# Shaping a minibinder against a PTS EIIA type-2 domain

The target is a PTS EIIA type-2 domain-containing protein from Bacillales, and the sequence used may be one domain of it.

Target sequence: MRFLDTSLISLDVEAKDAQEAIRAAGQLLVEIGAAEDSYVEAMLTAFQEQGPYIVVAPHIAIPHAKAESGVHEASVSFVRLKQPVAFGHPENDPVELVFALGSSSSSEHIDLLRRLTTLLNEPTNIEALKAARTPEDIEGLIESSIIEQGE

Starting minibinder, 64 residues: MREREREREEREELREQLKYIIARLLRISGGSSKAKAWLKRFLRFTLEDVGVEDDVDDILELFQ

Predicted complex (target, then binder):
């Protein structure tokens, strides 16, 4: 599992629309070898067909596709957009924070969602994601959050 | 026998994880009835292959 490694983080990304933002987040999964290009296309197709269901909270999108061939390792990438982008969601637009989920099974999807929602459940973590200057700042945030989740 | 018990334990663990995820997503999204409707679409798409669509609906009804 690769959950927000520094190689999976890209900050101040320029994207003109939601499709470019989704592709940028998905491309990080491809670049580390966790997913094939076909998975990125599946995420884009799902967004085009289903609409902005992936915008789960104000300014936050979690693009993904169904668990299919094309994902080799469970992973989450993070893209922070330089300028927020409209995804078409009536309440949560514009989006600034994009987390792509890559998984090969529904159990991996659930585990990734559990970890991601644990991180996002704290408003100070969301503020830190917005304020991070380097991917290494976010790595430190994730390590601290895991320790404090000793429940 | 052990296989059936293993499957039941895995399904119950899955439901507990879903409760945990849903509670947090509702908190992050503000928890309105519109937020629940969008979250339902998100989770039903994500988990379509698992066959837990009814579990998602049931769990969402537990939260305000």

The target's site combines a helical face, from Ser106 to Asn121, with loops carrying Tyr53, Val56, His64 and Glu91. Binder helix 1 lies mainly along the helical face, and helix 2 mainly against the loops. Every structure and binding outcome here is computed, and none is measured.

Each design edits the baseline, the best binder so far, and is compared with it. Edits stay only when a design becomes the new baseline.

## The Tyr53 surface and its surroundings

What do K34V, R41K and F45T do together? Binder Lys34 touches target Glu91, Arg41 hydrogen-bonds to the target's Gln50 backbone, and Phe45 spreads across target Ala46, Gln50, Tyr53 and His64 to Lys66.

Prediction: The design ranks about level. Val34 touches target Pro90 and Glu91, Lys41 keeps the backbone bond, and Thr45 retains only Tyr53. The broad reach of Phe45 may be dispensable, unless other changes offset its loss.

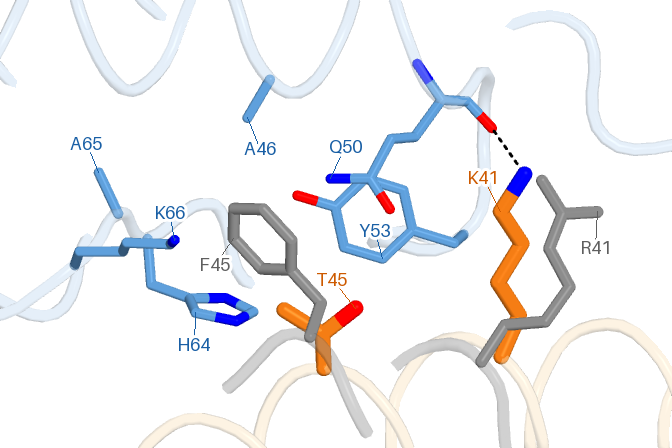
F45T and R41K near target Gln50, Tyr53 and His64, with old side chains gray, new ones orange and target residues blue. The close-ups each come from a single predicted structure, whose polar contacts are dashed; some don't hold up in repeat predictions, and the text doesn't count them.

How does R41K fare alone? The binder's Arg41, on helix 2, bonds to the backbone of target Gln50.

Prediction: The rank hardly moves. Lysine makes the same bond and also touches target Tyr53, so either long, positive side chain seems to serve.

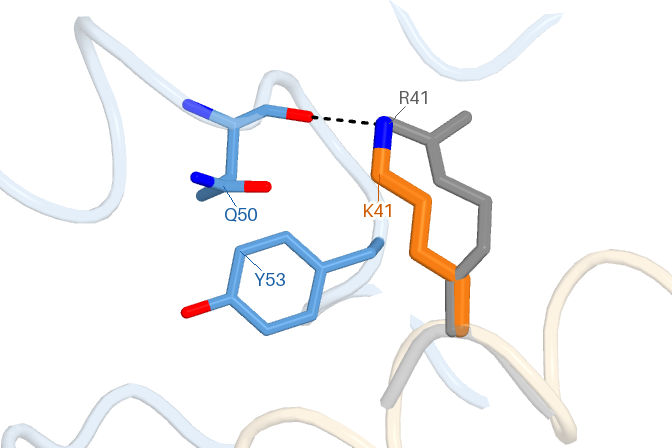
R41K beside target Gln50 and Tyr53.

What follows from R24H, R27Y and F42W? Binder Arg24 touches target Thr117 and Asn121, and Arg27 touches Asn121. Phe42 nestles among target Tyr53, Ile54, Val56, Ile62, His64 and Leu113.

Prediction: This design ranks lower. His24 and Tyr27 keep the same partners, while Trp42 hydrogen-bonds to target His64 but loses Ile54 and Ile62. The larger ring may fit this mostly nonpolar pocket poorly, though the other edits could contribute.

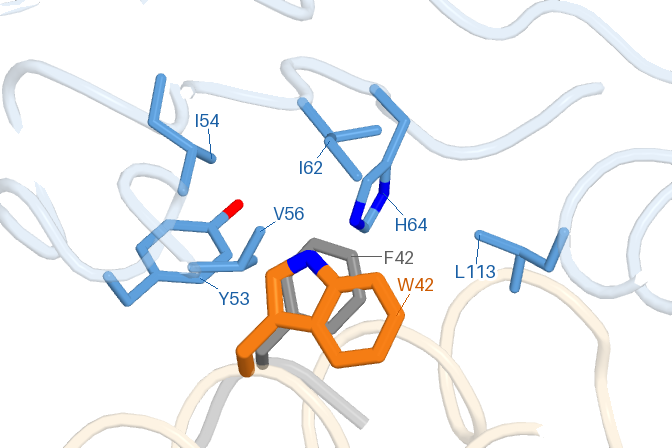
F42W among target Tyr53, Ile54, Val56, Ile62, His64 and Leu113.

## The helical face and the His64 pocket

What happens with R24I? On binder helix 1, Arg24 lies against target Thr117 and Asn121.

Prediction: The design ranks higher and becomes the baseline. Ile24 touches the same residues, so new partners do not explain the gain. A compact nonpolar side chain may cover this uncharged patch better than a flexible, charged one.

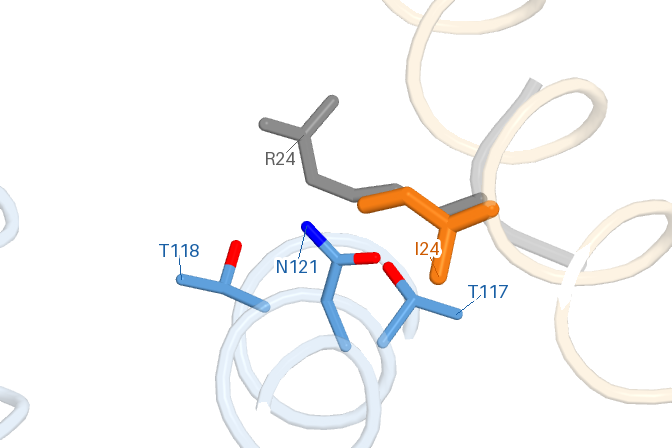
R24I near target Thr117, Thr118 and Asn121.

How do F45I and V52L compare with the baseline? Binder Phe45 spans target Gln50, Tyr53 and their neighbours, while Val52 on helix 3 has no lasting target contact.

Prediction: The pair brings a gain, and both edits carry forward. Ile45 touches only target Gln50 and Tyr53, and Leu52 reaches Ser106. Binder Leu18 and Leu39 now meet target Ile110 and Val56, respectively, although a salt bridge to target Lys66 disappears. The helices may settle more snugly, but neither edit can take sole credit.

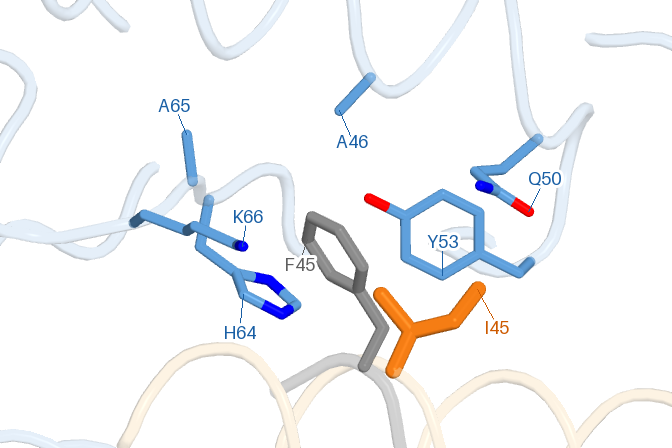
F45I near target Gln50, Tyr53, His64 and Lys66.

What comes of Q17I, K34H and F42L? Binder Gln17 touches target Ile110 and Arg114, Lys34 grazes target Glu91, and Phe42 occupies the pocket beside target His64.

Prediction: The result is a loss. Ile17 keeps its partners and His34 bonds to target Glu91, but Leu42 retains only Tyr53. Binder Thr46 also loses its hydrogen bond to target His64. An underfilled pocket is a plausible cause.

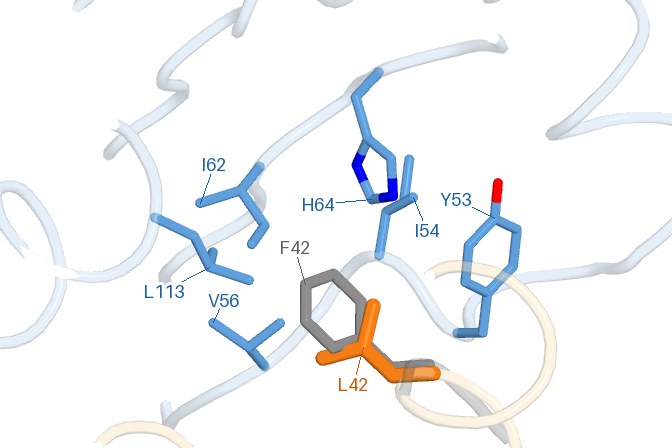
F42L among target Tyr53, Ile54, Val56, His64 and Leu113.

Where do I21L, R27L and L52Q leave the binder? Its Ile21 rests on target Leu113 and Arg114, its Arg27 hydrogen-bonds to target Asn121, and its Leu52 touches target Ser106.

Prediction: It ranks much lower. Leu21 adds target Thr117, Leu27 touches Asn121 without a bond, and Gln52 only brushes Ser106. Binder Leu14 and Gln17 both leave target Ile110, suggesting that helix 1 shifts out of its seat.

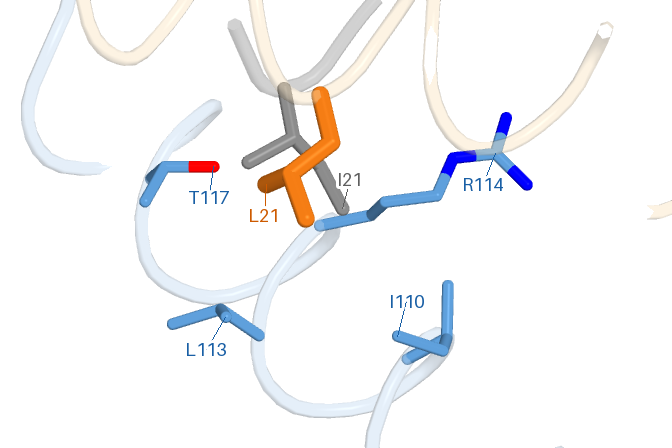
I21L near target Ile110, Leu113, Arg114 and Thr117.

## The target's loops

What is the effect of Q17M, D49E and V50T? Binder Gln17 touches target Ile110 and Arg114. On helix 2, Asp49 meets target Ala65 and Lys66, and Val50 meets target Ser106 and His109.

Prediction: There is no clear change in rank. All keep their partners, Glu49 adds a hydrogen bond to target His64, and the Thr50 backbone bonds to target Ser106. Such bonds may gain little because they replace bonds to water.

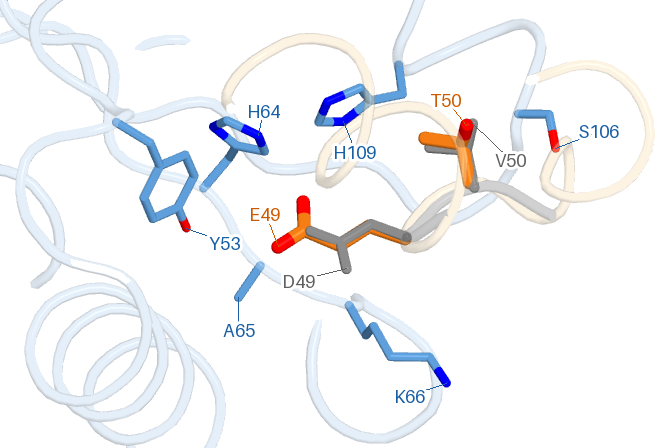
D49E and V50T near target His64, Ala65, Lys66, Ser106 and His109.

What about I24L with D49Y? Binder Ile24 covers target Thr117 and Asn121, and Asp49 sits against target Ala65 and Lys66.

Prediction: These edits rank lower. Leu24 adds target Thr118 and Tyr49 adds target His64, but binder Tyr20 loses a bond to target Thr118 and Leu52 leaves target Ser106. The new shapes may disturb neighbouring contacts, and removing a negative charge beside target Lys66 may also cost something.

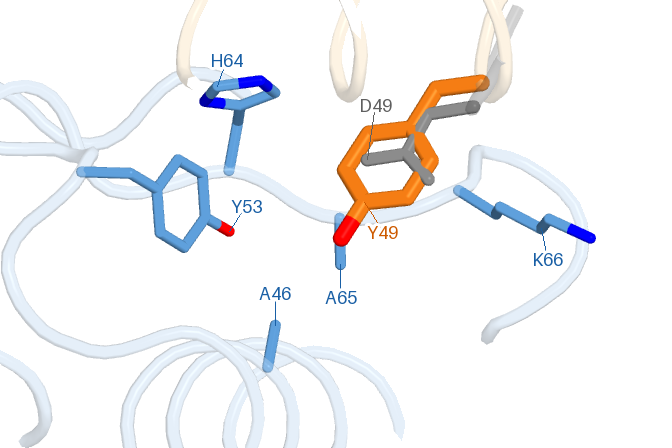
D49Y near target Tyr53, His64, Ala65 and Lys66.

How does R41K do on this baseline? Here binder Arg41 leans on target Tyr53.

Prediction: The two rank about equally. Lys41 keeps that contact and bonds to the target's Gln50 backbone, again suggesting that the residues are interchangeable.

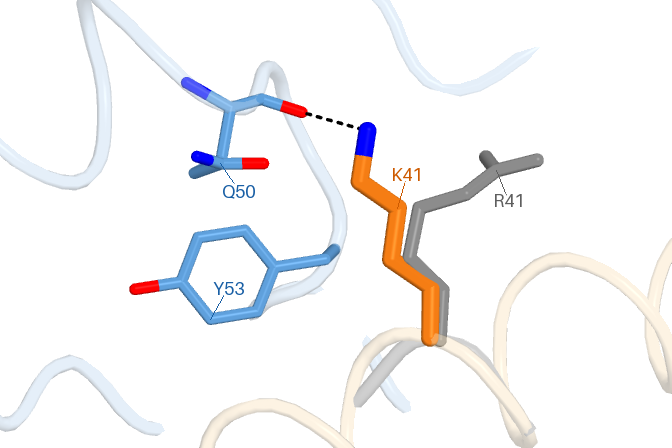
R41K next to target Gln50 and Tyr53.

What results from I28Y, K34T and L39W? Binder Ile28 touches target Ala57, Lys34 skims target Glu91, and Leu39 rests on target Val56.

Prediction: A large loss follows. Tyr28 reaches target Pro58 and Ile126 and bonds to the Leu120 backbone, while Thr34 touches target Pro90. Trp39 has no stable target contact, and binder Phe42 loses target Leu113. The bulky rings may disrupt the fit around target Val56.

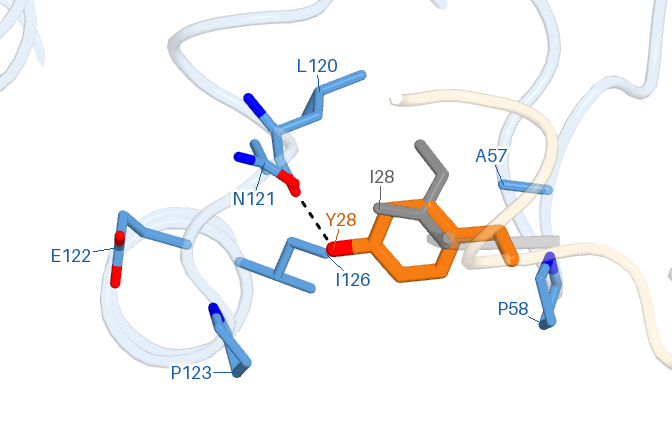
I28Y near target Ala57, Pro58, Leu120 and Ile126.

## Outlying positions and the Glu91 edge

What do E10L, A23P and I59A change? Binder Glu10 and Ala23 lie in helix 1 and Ile59 in helix 3, and none touches the target consistently.

Prediction: The design ranks higher and becomes the baseline. The new residues also stay clear of the target, so contacts do not explain the gain. An effect on the binder's own shape is possible, since proline tends to bend helices.

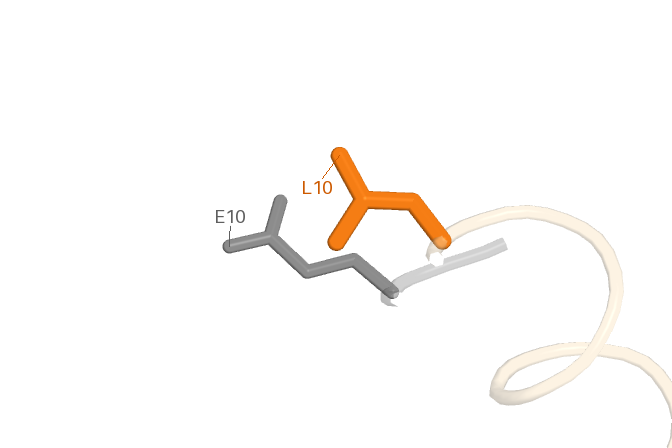
E10L, with no target residue close enough to be drawn.

How do Y20V, S32T and K34E perform? Binder Tyr20 touches target Arg114 and bonds to Thr118. Ser32, in a binder loop, bonds to target Glu91, and Lys34 touches target Pro90 and Glu91.

Prediction: They give a gain, and all are carried forward. Val20 keeps target Arg114 but not the Thr118 bond, and Thr32 preserves the Glu91 bond. Glu34 keeps its partners while placing a like charge near target Glu91, which is normally unfavorable. These contacts offer no clear reason for the improvement.

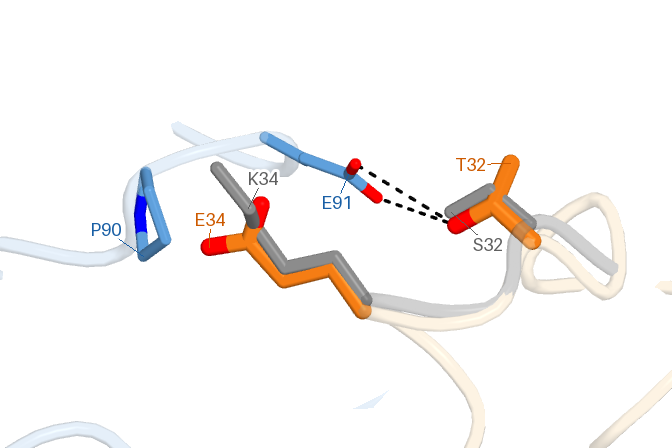
K34E and S32T beside target Pro90 and Glu91.

## The Lys66 rim and the nonpolar core

What happens with V20L, D49Q and L52I? Binder Val20 touches target Arg114 and Leu52 touches target Ser106. Asp49 meets target Ala65 and Lys66, and its backbone bonds to that of Ala67.

Prediction: The design ranks far lower. Gln49 bonds to target Tyr53 and His64 but loses the backbone bond, while Leu20 and Ile52 make only glancing contact. Looser packing and the missing negative charge may outweigh the new bonds.

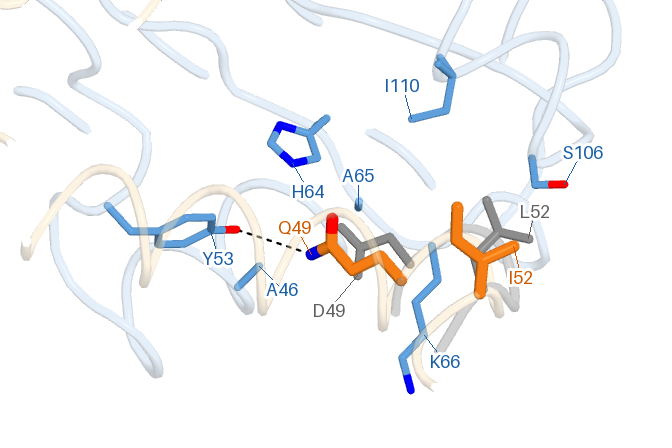
D49Q and L52I near target Tyr53, His64, Lys66 and Ser106.

What do F42G, L47M and D49V bring? Binder Phe42 fills the pocket by target His64, Leu47 grazes target Ile110, and Asp49 lies along target Ala65 to Ala67.

Prediction: They bring a loss. Gly42 scarcely reaches target Tyr53, Met47 has no lasting contact, and Val49 lacks the backbone bond to target Ala67. Glycine empties the pocket and tends to weaken helices, making it a likely contributor.

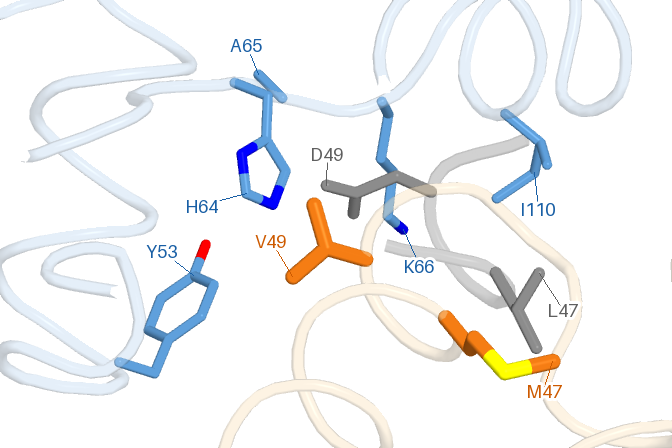
D49V and L47M near target His64, Ala65, Lys66 and Ile110.

How does L26I combine with R41K? Binder Leu26 stays off the target, while Arg41 touches target Tyr53 and bonds to both the side chain and backbone of Gln50.

Prediction: The rank is essentially unchanged. Ile26 also stays clear, and Lys41 keeps the Tyr53 contact and the backbone bond. The side-chain bond to target Gln50 appears to matter little.

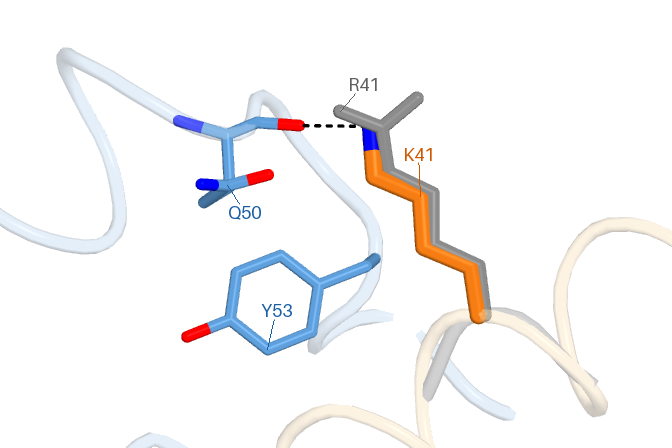
R41K alongside target Gln50 and Tyr53.

What comes of I21L, I28L and L39Q? Binder Ile21 touches target Leu113 and Arg114, Ile28 touches target Ala57 and Leu120, and Leu39 touches target Val56.

Prediction: The loss is large. Leu21 trades target Arg114 for Thr117, Leu28 trades target Leu120 for Thr117 and Asn121, and Gln39 bonds to the target's Val56 backbone. Binder Leu25 loses target Val56 and Thr117. Altered branching and a polar group in this nonpolar cluster probably unsettle its packing.

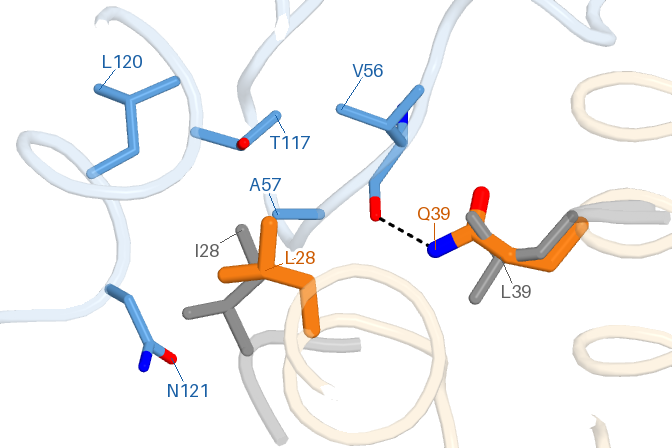
I28L and L39Q near target Val56, Ala57, Thr117, Leu120 and Asn121.

## What this target wants

The best design carries E10L, Y20V, A23P, R24I, S32T, K34E, F45I, V52L and I59A. It ranks far higher than the start, and its interface is predicted with confidence.

Final sequence: MRERERERELREELREQLKVIIPILLRISGGTSEAKAWLKRFLRITLEDVGLEDDVDDALELFQ

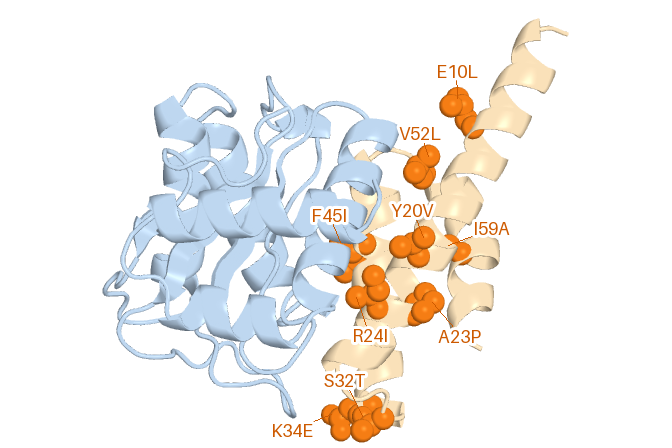
The final complex, with the target pale blue, the binder pale orange and side chains that differ from the start as orange spheres.

The predictions favor a closely fitted nonpolar core. Binder Phe42 fills the pocket lined by target Tyr53, Ile54, Val56, His64 and Leu113, flanked by binder Trp38, Leu39 and Ile45. Along helix 1, Ile21, Ile24, Leu25 and Ile28 cover the target from Leu113 to Asn121, along with Val56 and Ala57. R24I is the only gain traced to a single edit.

Around that core, the favored design has binder Leu52 against target Ser106 and Asp49 beside target Lys66, where glutamate also appears tolerated. Binder Arg27, Thr32 and Thr46 hydrogen-bond to target Asn121, Glu91 and His64, respectively. Binder position 41 accepts arginine or lysine.

The predictions argue against resizing binder Phe42, putting bulky or polar residues at 39, replacing Ile21, Ile28 or Leu52, and removing the charge at 49. Each warning comes from combined edits, so individual blame is uncertain. Extra hydrogen bonds often bring no predicted gain, and preserving the core's fit appears to matter more.